# Tuning a nanobody against a HigA family antidote protein

The target is an addiction module antidote protein of the HigA family, from the Terrabacteria group: MNIMANIRRFHPGMYIKETLEAMEMTAREFSARTGIYERTLSAIINGNEDITFDIAYKLSLYFYNSVNYWTNLQNQYNLYTYEIESEKEL

The starting binder is a 118-residue nanobody: QVKLEESGGGLVQAGGSLRLSCAASGSTDSINVMGWFRQAPGKEREFVADIMIRTGSTYYADSVKGRFTIYRDNYKNTVYLQMNSLKPEDTAVYYCNAFVFDLRQKYWGQGTQVTVSS

The two are predicted to dock like this:
Amino acid sequence: MNIMANIRRFHPGMYIKETLEAMEMTAREFSARTGIYERTLSAIINGNEDITFDIAYKLSLYFYNSVNYWTNLQNQYNLYTYEIESEKEL
Amino acid sequence: QVKLEESGGGLVQAGGSLRLSCAASGSTDSINVMGWFRQAPGKEREFVADIMIRTGSTYYADSVKGRFTIYRDNYKNTVYLQMNSLKPEDTAVYYCNAFVFDLRQKYWGQGTQVTVSS
């Protein structure tokens, strides 16, 4: 099924934004629950800051999923961005 | 798929107590967060409390802090909201909800009416 998927090269903050919308939770409320500073969370959501390992860890604790779930989102975006800046060969 | 069924609502005098229950069925192992929202007539739905199923961490709206307690049974398929020191302002339909991260899906119960008379 993998190859038929439209590869989406969204900043990983988009996934966090969509998740918060589905939860009907504000960034401030999520910050209070996860320990991620609200300013950092907002910067990630707006595409202005990367998901660091520390942030990935905090997200994984809250959602009870792997740290790799979050770091892979960031890595896919970073690879996409690199390819775009280096002339699209893919 | 998750199905939620609330119970425990009713009419109570100010200062009284009620306990709401929310029984989850279906794919309950996939639920990350369960909680309560409430909606008074003519107002927008507002957050009341939630509980992180795996960690047991709880969070409360300021308006209910110290009066309401959310907790889950040992099997983590039923969530309770103990409501003490009730005020007329707490009058609302209370909705249980559950969030499943893998689906980005929130599930809602049908609601239970809580009416607090003065």

Residues are numbered sequentially along each chain, not by an antibody scheme. All structures and binding changes here are computational predictions, not observations.

The site is mostly helical. The binder's CDR3 covers target Thr19, Ala22 and Met23 and the aromatic group of Phe63, Tyr69 and Trp70. CDR1 and CDR2 meet target Tyr62 to Tyr64, and CDR2 also reaches target Ala32 and Arg33. Each mutant is made from the baseline, the best design so far, and compared with it.

## Y59F

Q: Does Y59F do anything to predicted binding?

A: Not really, and the baseline stays. In CDR2, Phe59 rests against target Ala32 and Arg33 just as tyrosine does, suggesting that the hydroxyl is dispensable here.

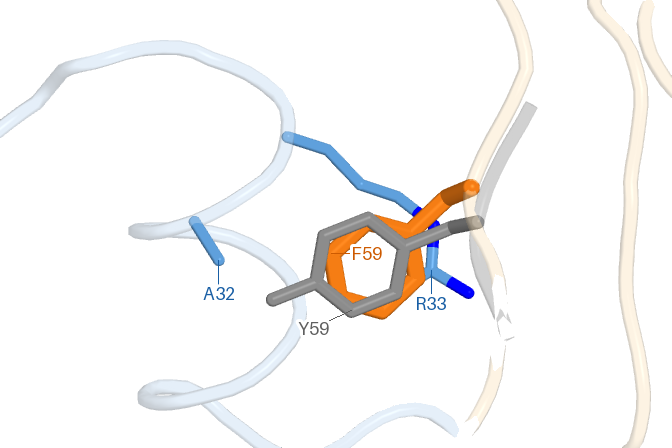
Y59F beside target Ala32 and Arg33, with the old side chain gray, the new one orange and target residues blue. Only one of the repeated predictions is pictured each time, with dashes for its possible hydrogen bonds; the text follows the consensus of the predictions, so the two can differ.

## I53V+K106L

Q: Is I53V+K106L a predicted upgrade or downgrade?

A: Neither; it is a sideways move and is not kept. CDR2 position 53 has no lasting target contact with either side chain. In CDR3, Leu106 gives up lysine's hydrogen bond to the target Met23 backbone but lies against Met23 and Glu24, which may compensate.

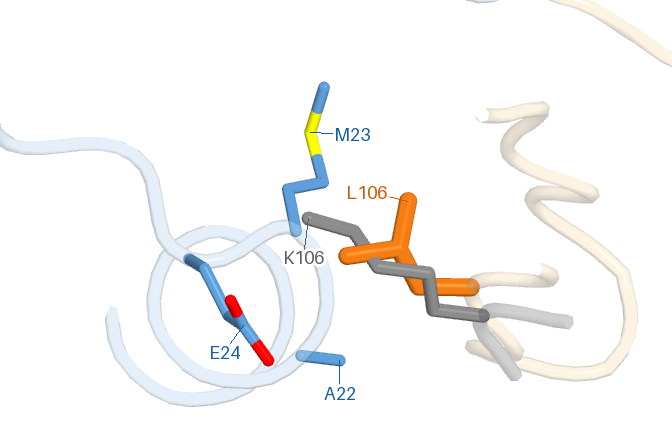
K106L beside target Ala22, Met23 and Glu24.

## R54M+R104K

Q: Does R54M+R104K leave modelled binding better or worse?

A: Neither; it looks about equal, so the baseline stands. Met54 in CDR2 keeps arginine's contact with target Tyr64. In CDR3, Lys104 loses the hydrogen bonds to target Thr19 and Tyr69 and only grazes the surface. A new salt bridge from binder Lys106 to target Glu24 may offset that.

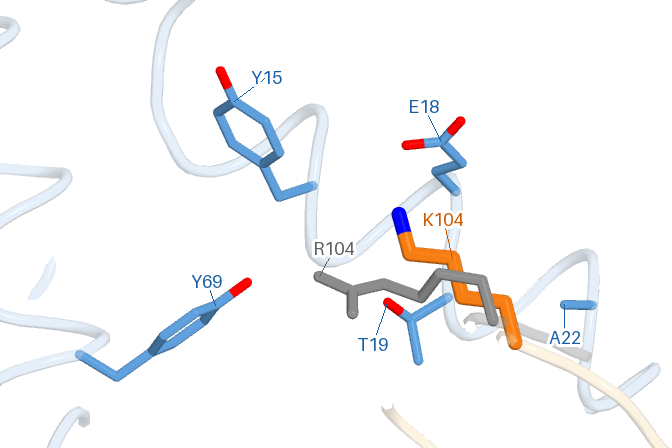
R104K near target Tyr15, Thr19, Ala22 and Tyr69.

## M52V

Q: Is M52V a predicted gain, a loss, or neutral?

A: Neutral, and Met52 stays. Both side chains touch target Tyr62 from CDR2, so a smaller hydrophobic residue seems sufficient.

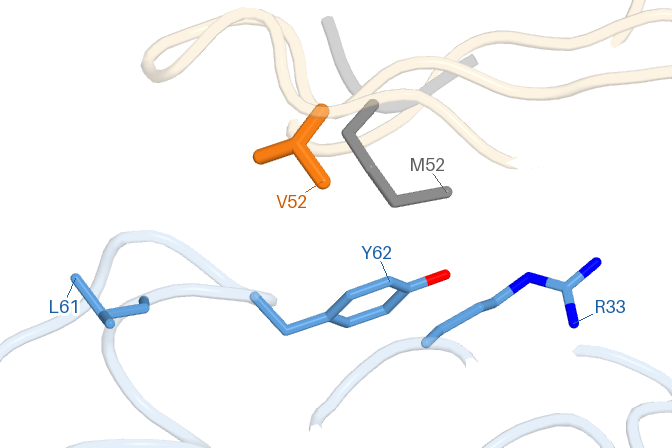
M52V near target Arg33, Leu61 and Tyr62.

## F99I+R104Y

Q: What is the expected binding outcome of F99I+R104Y?

A: Likely much impaired, so it is discarded. In the baseline's CDR3, Phe99 covers target Thr19, Ala22 and Met23, while Arg104 hydrogen-bonds to target Thr19 and Tyr69. The mutant cannot be placed reliably, so its contacts cannot show which change does the damage.

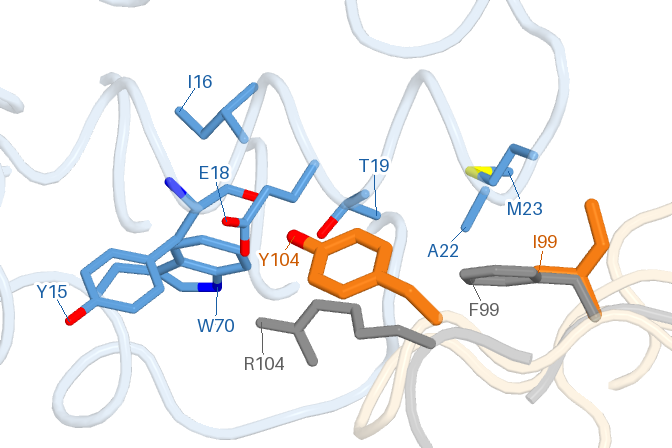
F99I+R104Y laid onto the baseline's pose, near target Tyr15, Thr19, Ala22 and Met23.

## D50Y+Y59R

Q: Does D50Y+Y59R affect predicted binding at all?

A: Yes, it weakens it greatly, and the baseline stays. No dependable pose emerges. Tyr50 in CDR2 cannot form aspartate's salt bridge with target Arg33, and binder Arg59 would put a positive charge beside that same arginine. Either could plausibly hurt.

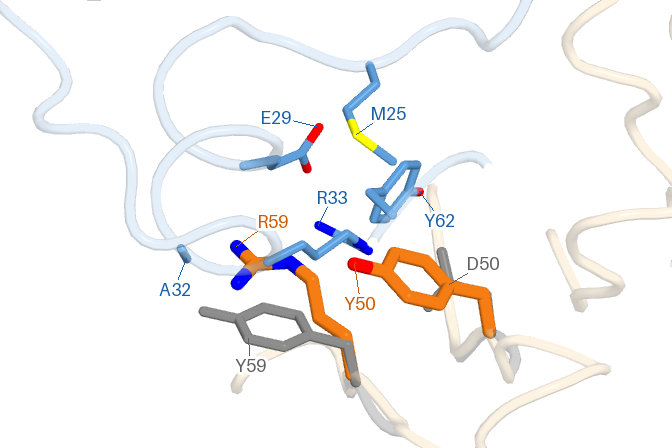
D50Y+Y59R laid onto the baseline's pose, near target Glu29, Ala32, Arg33 and Tyr62.

## V33I+F99L

Q: For modelled binding, is V33I+F99L an upgrade or a downgrade?

A: A large downgrade, and it is dropped. CDR1 residue 33 shifts from target Tyr62 to Met23. Leu99 retains target Met23 but loses Thr19 and Ala22, and binder Arg104 also lets go of Thr19. Leucine may cover this helix less well than a flat ring, though the paired changes blur the cause.

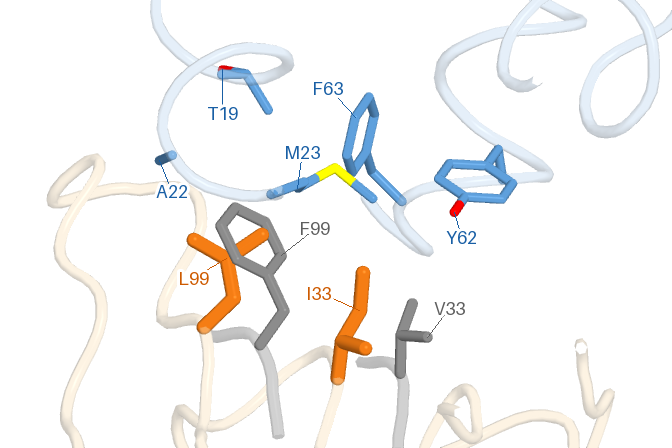
V33I+F99L beside target Thr19, Ala22, Met23 and Tyr62.

## R54K+Y59N

Q: Is R54K+Y59N expected to bind better or worse than the baseline?

A: Worse, so it is not kept. Lys54 still meets target Tyr64, whereas Asn59 holds target Arg33 but loses Ala32. The missing ring at binder position 59 is a possible cause.

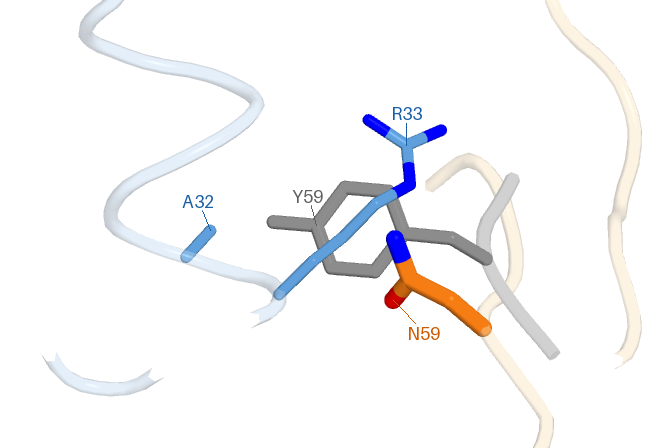
Y59N beside target Ala32 and Arg33.

## R54H+Q105K

Q: Does R54H+Q105K count as gain, loss or neutral for predicted binding?

A: Gain, and both changes enter the baseline. His54 lies against target Tyr64, as arginine does, and CDR3 position 105 makes no persistent contact before or after. Histidine's ring may suit its aromatic neighbour, but the contacts neither explain the gain nor assign it to one change.

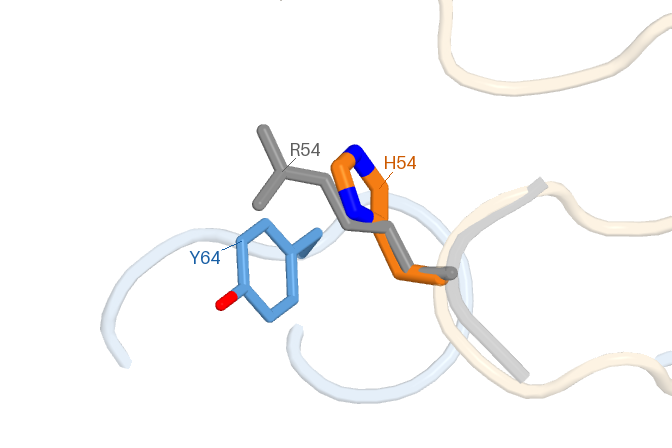
R54H beside target Tyr64.

## Y59D

Q: How is Y59D expected to bind relative to the baseline?

A: Likely far more weakly, so Tyr59 stays. Asp59 forms a salt bridge with target Arg33 but loses Ala32, and binder Val33 parts from target Tyr62. This single change suggests that the ring's packing is worth more here than an added charge pair.

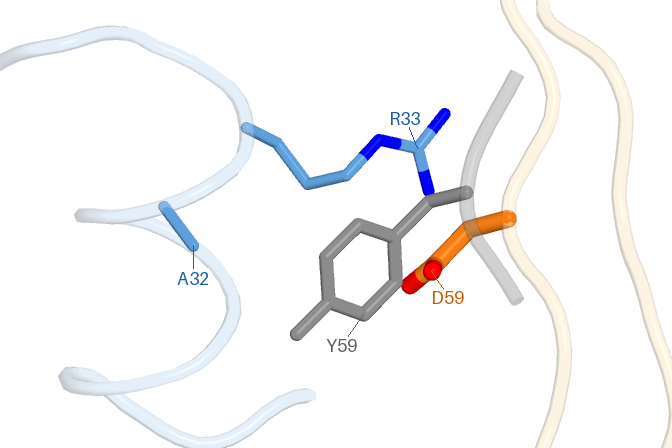
Y59D beside target Ala32 and Arg33.

## R104N+K106N

Q: Does R104N+K106N do anything to computed binding?

A: Yes, it weakens it sharply and is rejected. The baseline's Arg104 hydrogen-bonds to target Thr19 and Tyr69, and its Lys106 to the target Met23 backbone. Short, neutral asparagines may not reach these partners, but without a trustworthy pose that is conjecture.

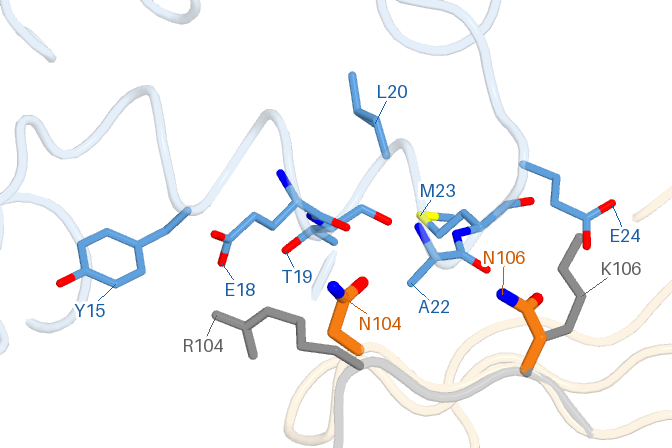
R104N+K106N laid onto the baseline's pose, near target Glu18, Thr19, Met23 and Glu24.

## H54L+R104S

Q: Is H54L+R104S an upgrade or a downgrade in the prediction?

A: A steep downgrade, leaving the baseline as it is. The mutant removes the ring beside target Tyr64 and the long side chain reaching target Thr19 and Tyr69. Serine may be too small to offer anything in return, but the pose is too uncertain to tell.

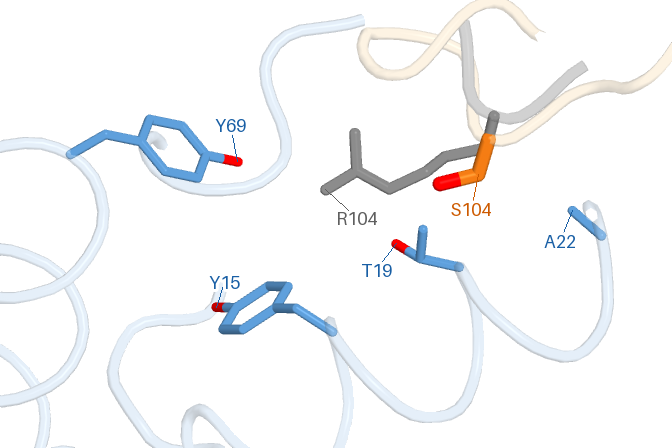
R104S near target Tyr15, Thr19, Ala22 and Tyr69.

## V33I

Q: Does V33I alone leave predicted binding better or worse?

A: Better, and it joins the baseline. Ile33 keeps valine's contact with target Tyr62, and its extra carbon may fill the space more fully, although binder Tyr59 loses target Ala32. This points to F99L as the problem in V33I+F99L, though the baseline differs.

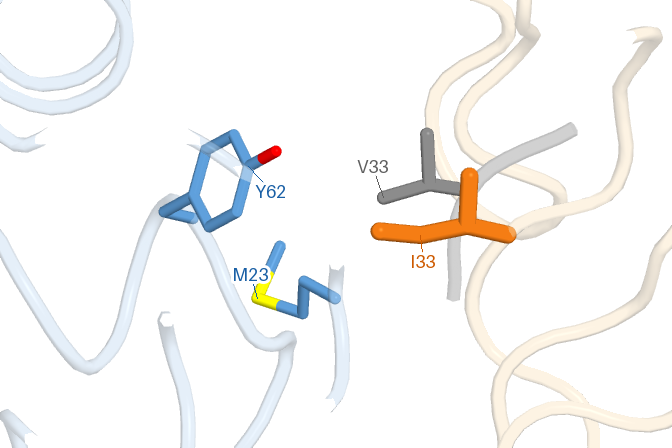
V33I beside target Met23 and Tyr62.

## M52Y+F99Y

Q: Is M52Y+F99Y a gain, a loss, or neutral for modelled binding?

A: A large loss, and it is set aside. Tyr52 adds hydrogen bonds to target Arg33 and Tyr62, and Tyr99 to target Thr19. However, binder Ile33 leaves target Tyr62, binder Phe101 leaves target Thr19, and binder Arg104 loses its bond to that threonine while pairing with target Glu18. The new bonds may not repay the disturbance to their neighbours.

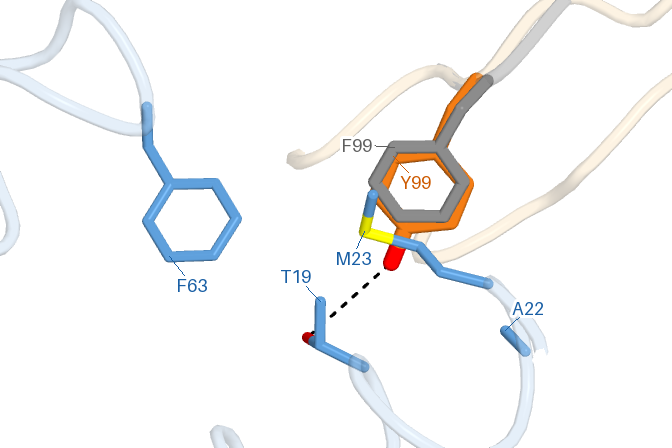
F99Y beside target Thr19, Ala22, Met23 and Phe63.

## F101L+R104I

Q: What binding outcome is expected for F101L+R104I?

A: Likely improved, and both CDR3 changes are carried forward. Leu101 keeps phenylalanine's contacts with target Phe63, Tyr69 and Trp70, losing Thr19. Ile104 trades arginine's hydrogen bonds for packing against target Met4, Tyr15 and Glu18, whose nonpolar portions may suit it.

Elsewhere, binder Asp102 now hydrogen-bonds to target Tyr69, and binder Thr55 and Tyr59 reach target Tyr64 and Tyr62, respectively. Binder Asn32 loses its bond to the target Phe63 backbone, and binder Ile33 eases off target Tyr62. Neither change can be credited alone.

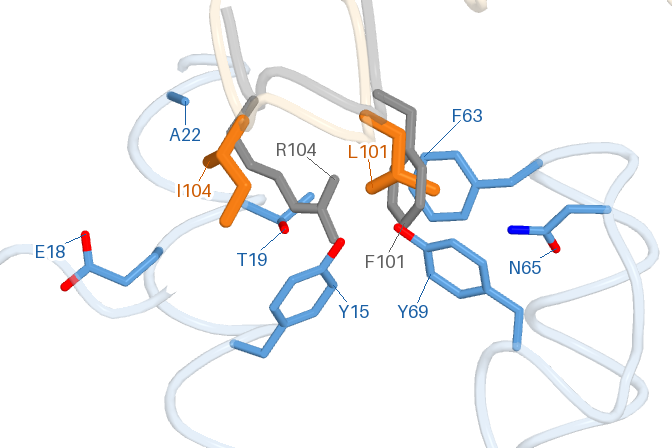
F101L+R104I among target Tyr15, Glu18, Thr19, Phe63 and Tyr69.

## L101P

Q: Does L101P make any difference to predicted binding?

A: Yes, it weakens it severely, so Leu101 stays. Pro101 keeps target Phe63 and gains a backbone hydrogen bond with target Tyr15, but loses Tyr69 and Trp70. The bond from binder Asp102 to target Tyr69 also disappears. Proline probably reaches less far into the aromatic group and may reshape the loop.

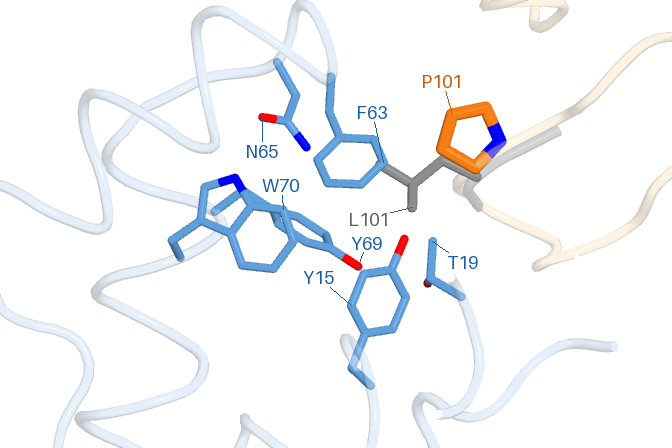
L101P near target Tyr15, Phe63, Tyr69 and Trp70.

## I33L+D102N

Q: Is I33L+D102N an upgrade or a downgrade for computed binding?

A: Neither, and the baseline holds. Residue 33 only brushes the target as either isoleucine or leucine. Asn102 preserves the hydrogen bond to target Tyr69, suggesting that this bond needs no negative charge.

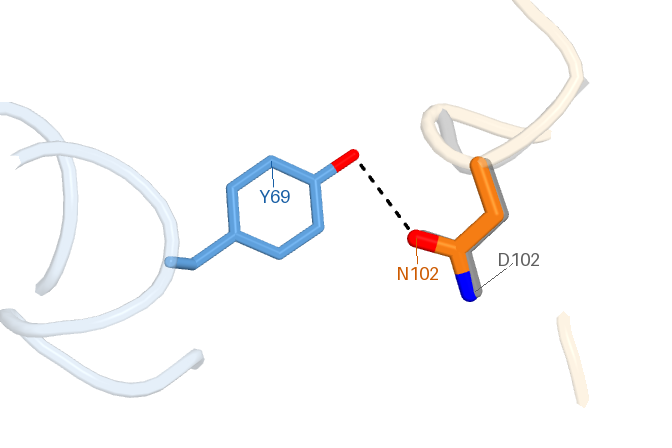
D102N beside target Tyr69.

## M52F+Y59W

Q: Does M52F+Y59W make modelled binding better or worse?

A: Much worse, and it is not adopted. Phe52 touches target Phe63 as well as Tyr62, while Trp59 keeps target Arg33 but loses Tyr62. The larger side chains may crowd this part of CDR2, although the contacts alone hardly explain so large a drop.

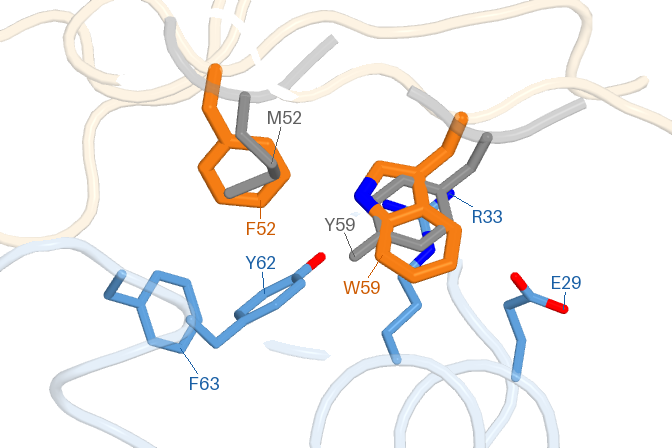
M52F+Y59W near target Glu29, Arg33, Tyr62 and Phe63.

## Y59T+I104Y

Q: Is Y59T+I104Y a predicted gain, a loss, or neutral?

A: A heavy loss, so the baseline remains. Thr59 keeps target Arg33 but loses Tyr62, and Tyr104 exchanges target Met4 for Thr19. Binder Asp102 loses its bond to target Tyr69, and binder Lys106 its salt bridge with target Glu24, despite some new contacts elsewhere. Either the lost ring at 59 or the added bulk at 104 could be responsible.

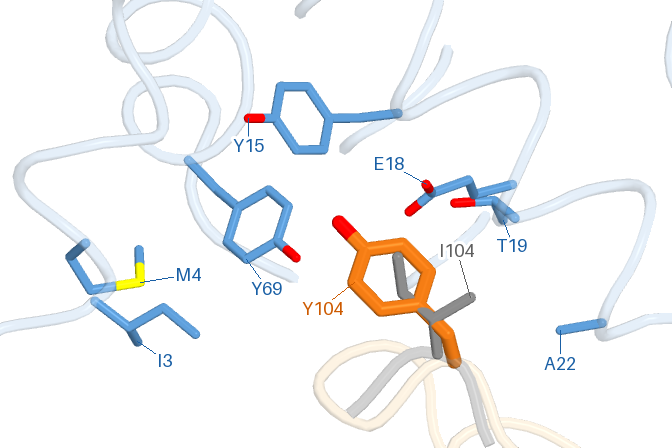
I104Y near target Met4, Tyr15, Glu18 and Thr19.

## The resulting design

The best design carries V33I+R54H+F101L+R104I+Q105K and is predicted to bind far better than the start: QVKLEESGGGLVQAGGSLRLSCAASGSTDSINIMGWFRQAPGKEREFVADIMIHTGSTYYADSVKGRFTIYRDNYKNTVYLQMNSLKPEDTAVYYCNAFVLDLIKKYWGQGTQVTVSS

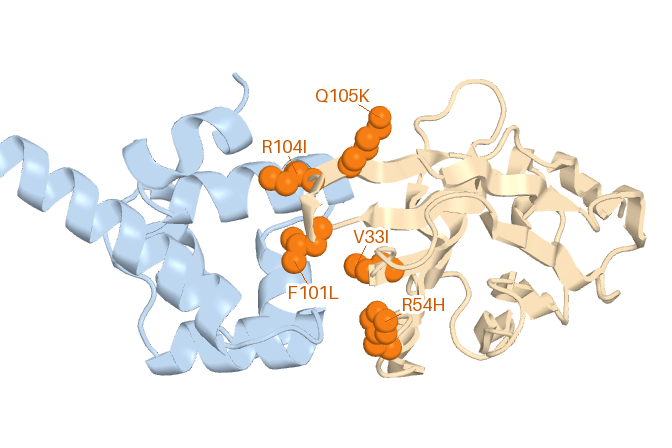
The final complex, with the target pale blue, the binder pale orange and side chains that differ from the start as orange spheres.

## What this target wants

In CDR3, the predictions favor hydrophobic side chains: Phe99 over target Thr19, Ala22 and Met23, Leu101 against target Phe63, Tyr69 and Trp70, and Ile104 on target Met4, Tyr15 and Glu18. The last two are supported only as a pair. Around them, the favored design has a hydrogen-bonding residue at 102 for target Tyr69, and Lys106 for target Met23 and Glu24.

In CDR2, the predictions favor keeping Asp50 opposite target Arg33, methionine or valine at 52 against target Tyr62, and tyrosine or phenylalanine at 59. His54, beside target Tyr64, is favored together with Lys105. In CDR1, isoleucine at 33 improves on valine when introduced, though its final contact is slight.

The clearest things to avoid in the binder are aspartate at 59 and proline at 101, each tested alone. Paired changes also argue, less directly, against replacing Phe99, putting aromatic rings at 52, or using tyrosine or small polar residues at 104. In these predictions, an added hydrogen bond or salt bridge is no assurance of a gain when nearby packing is lost.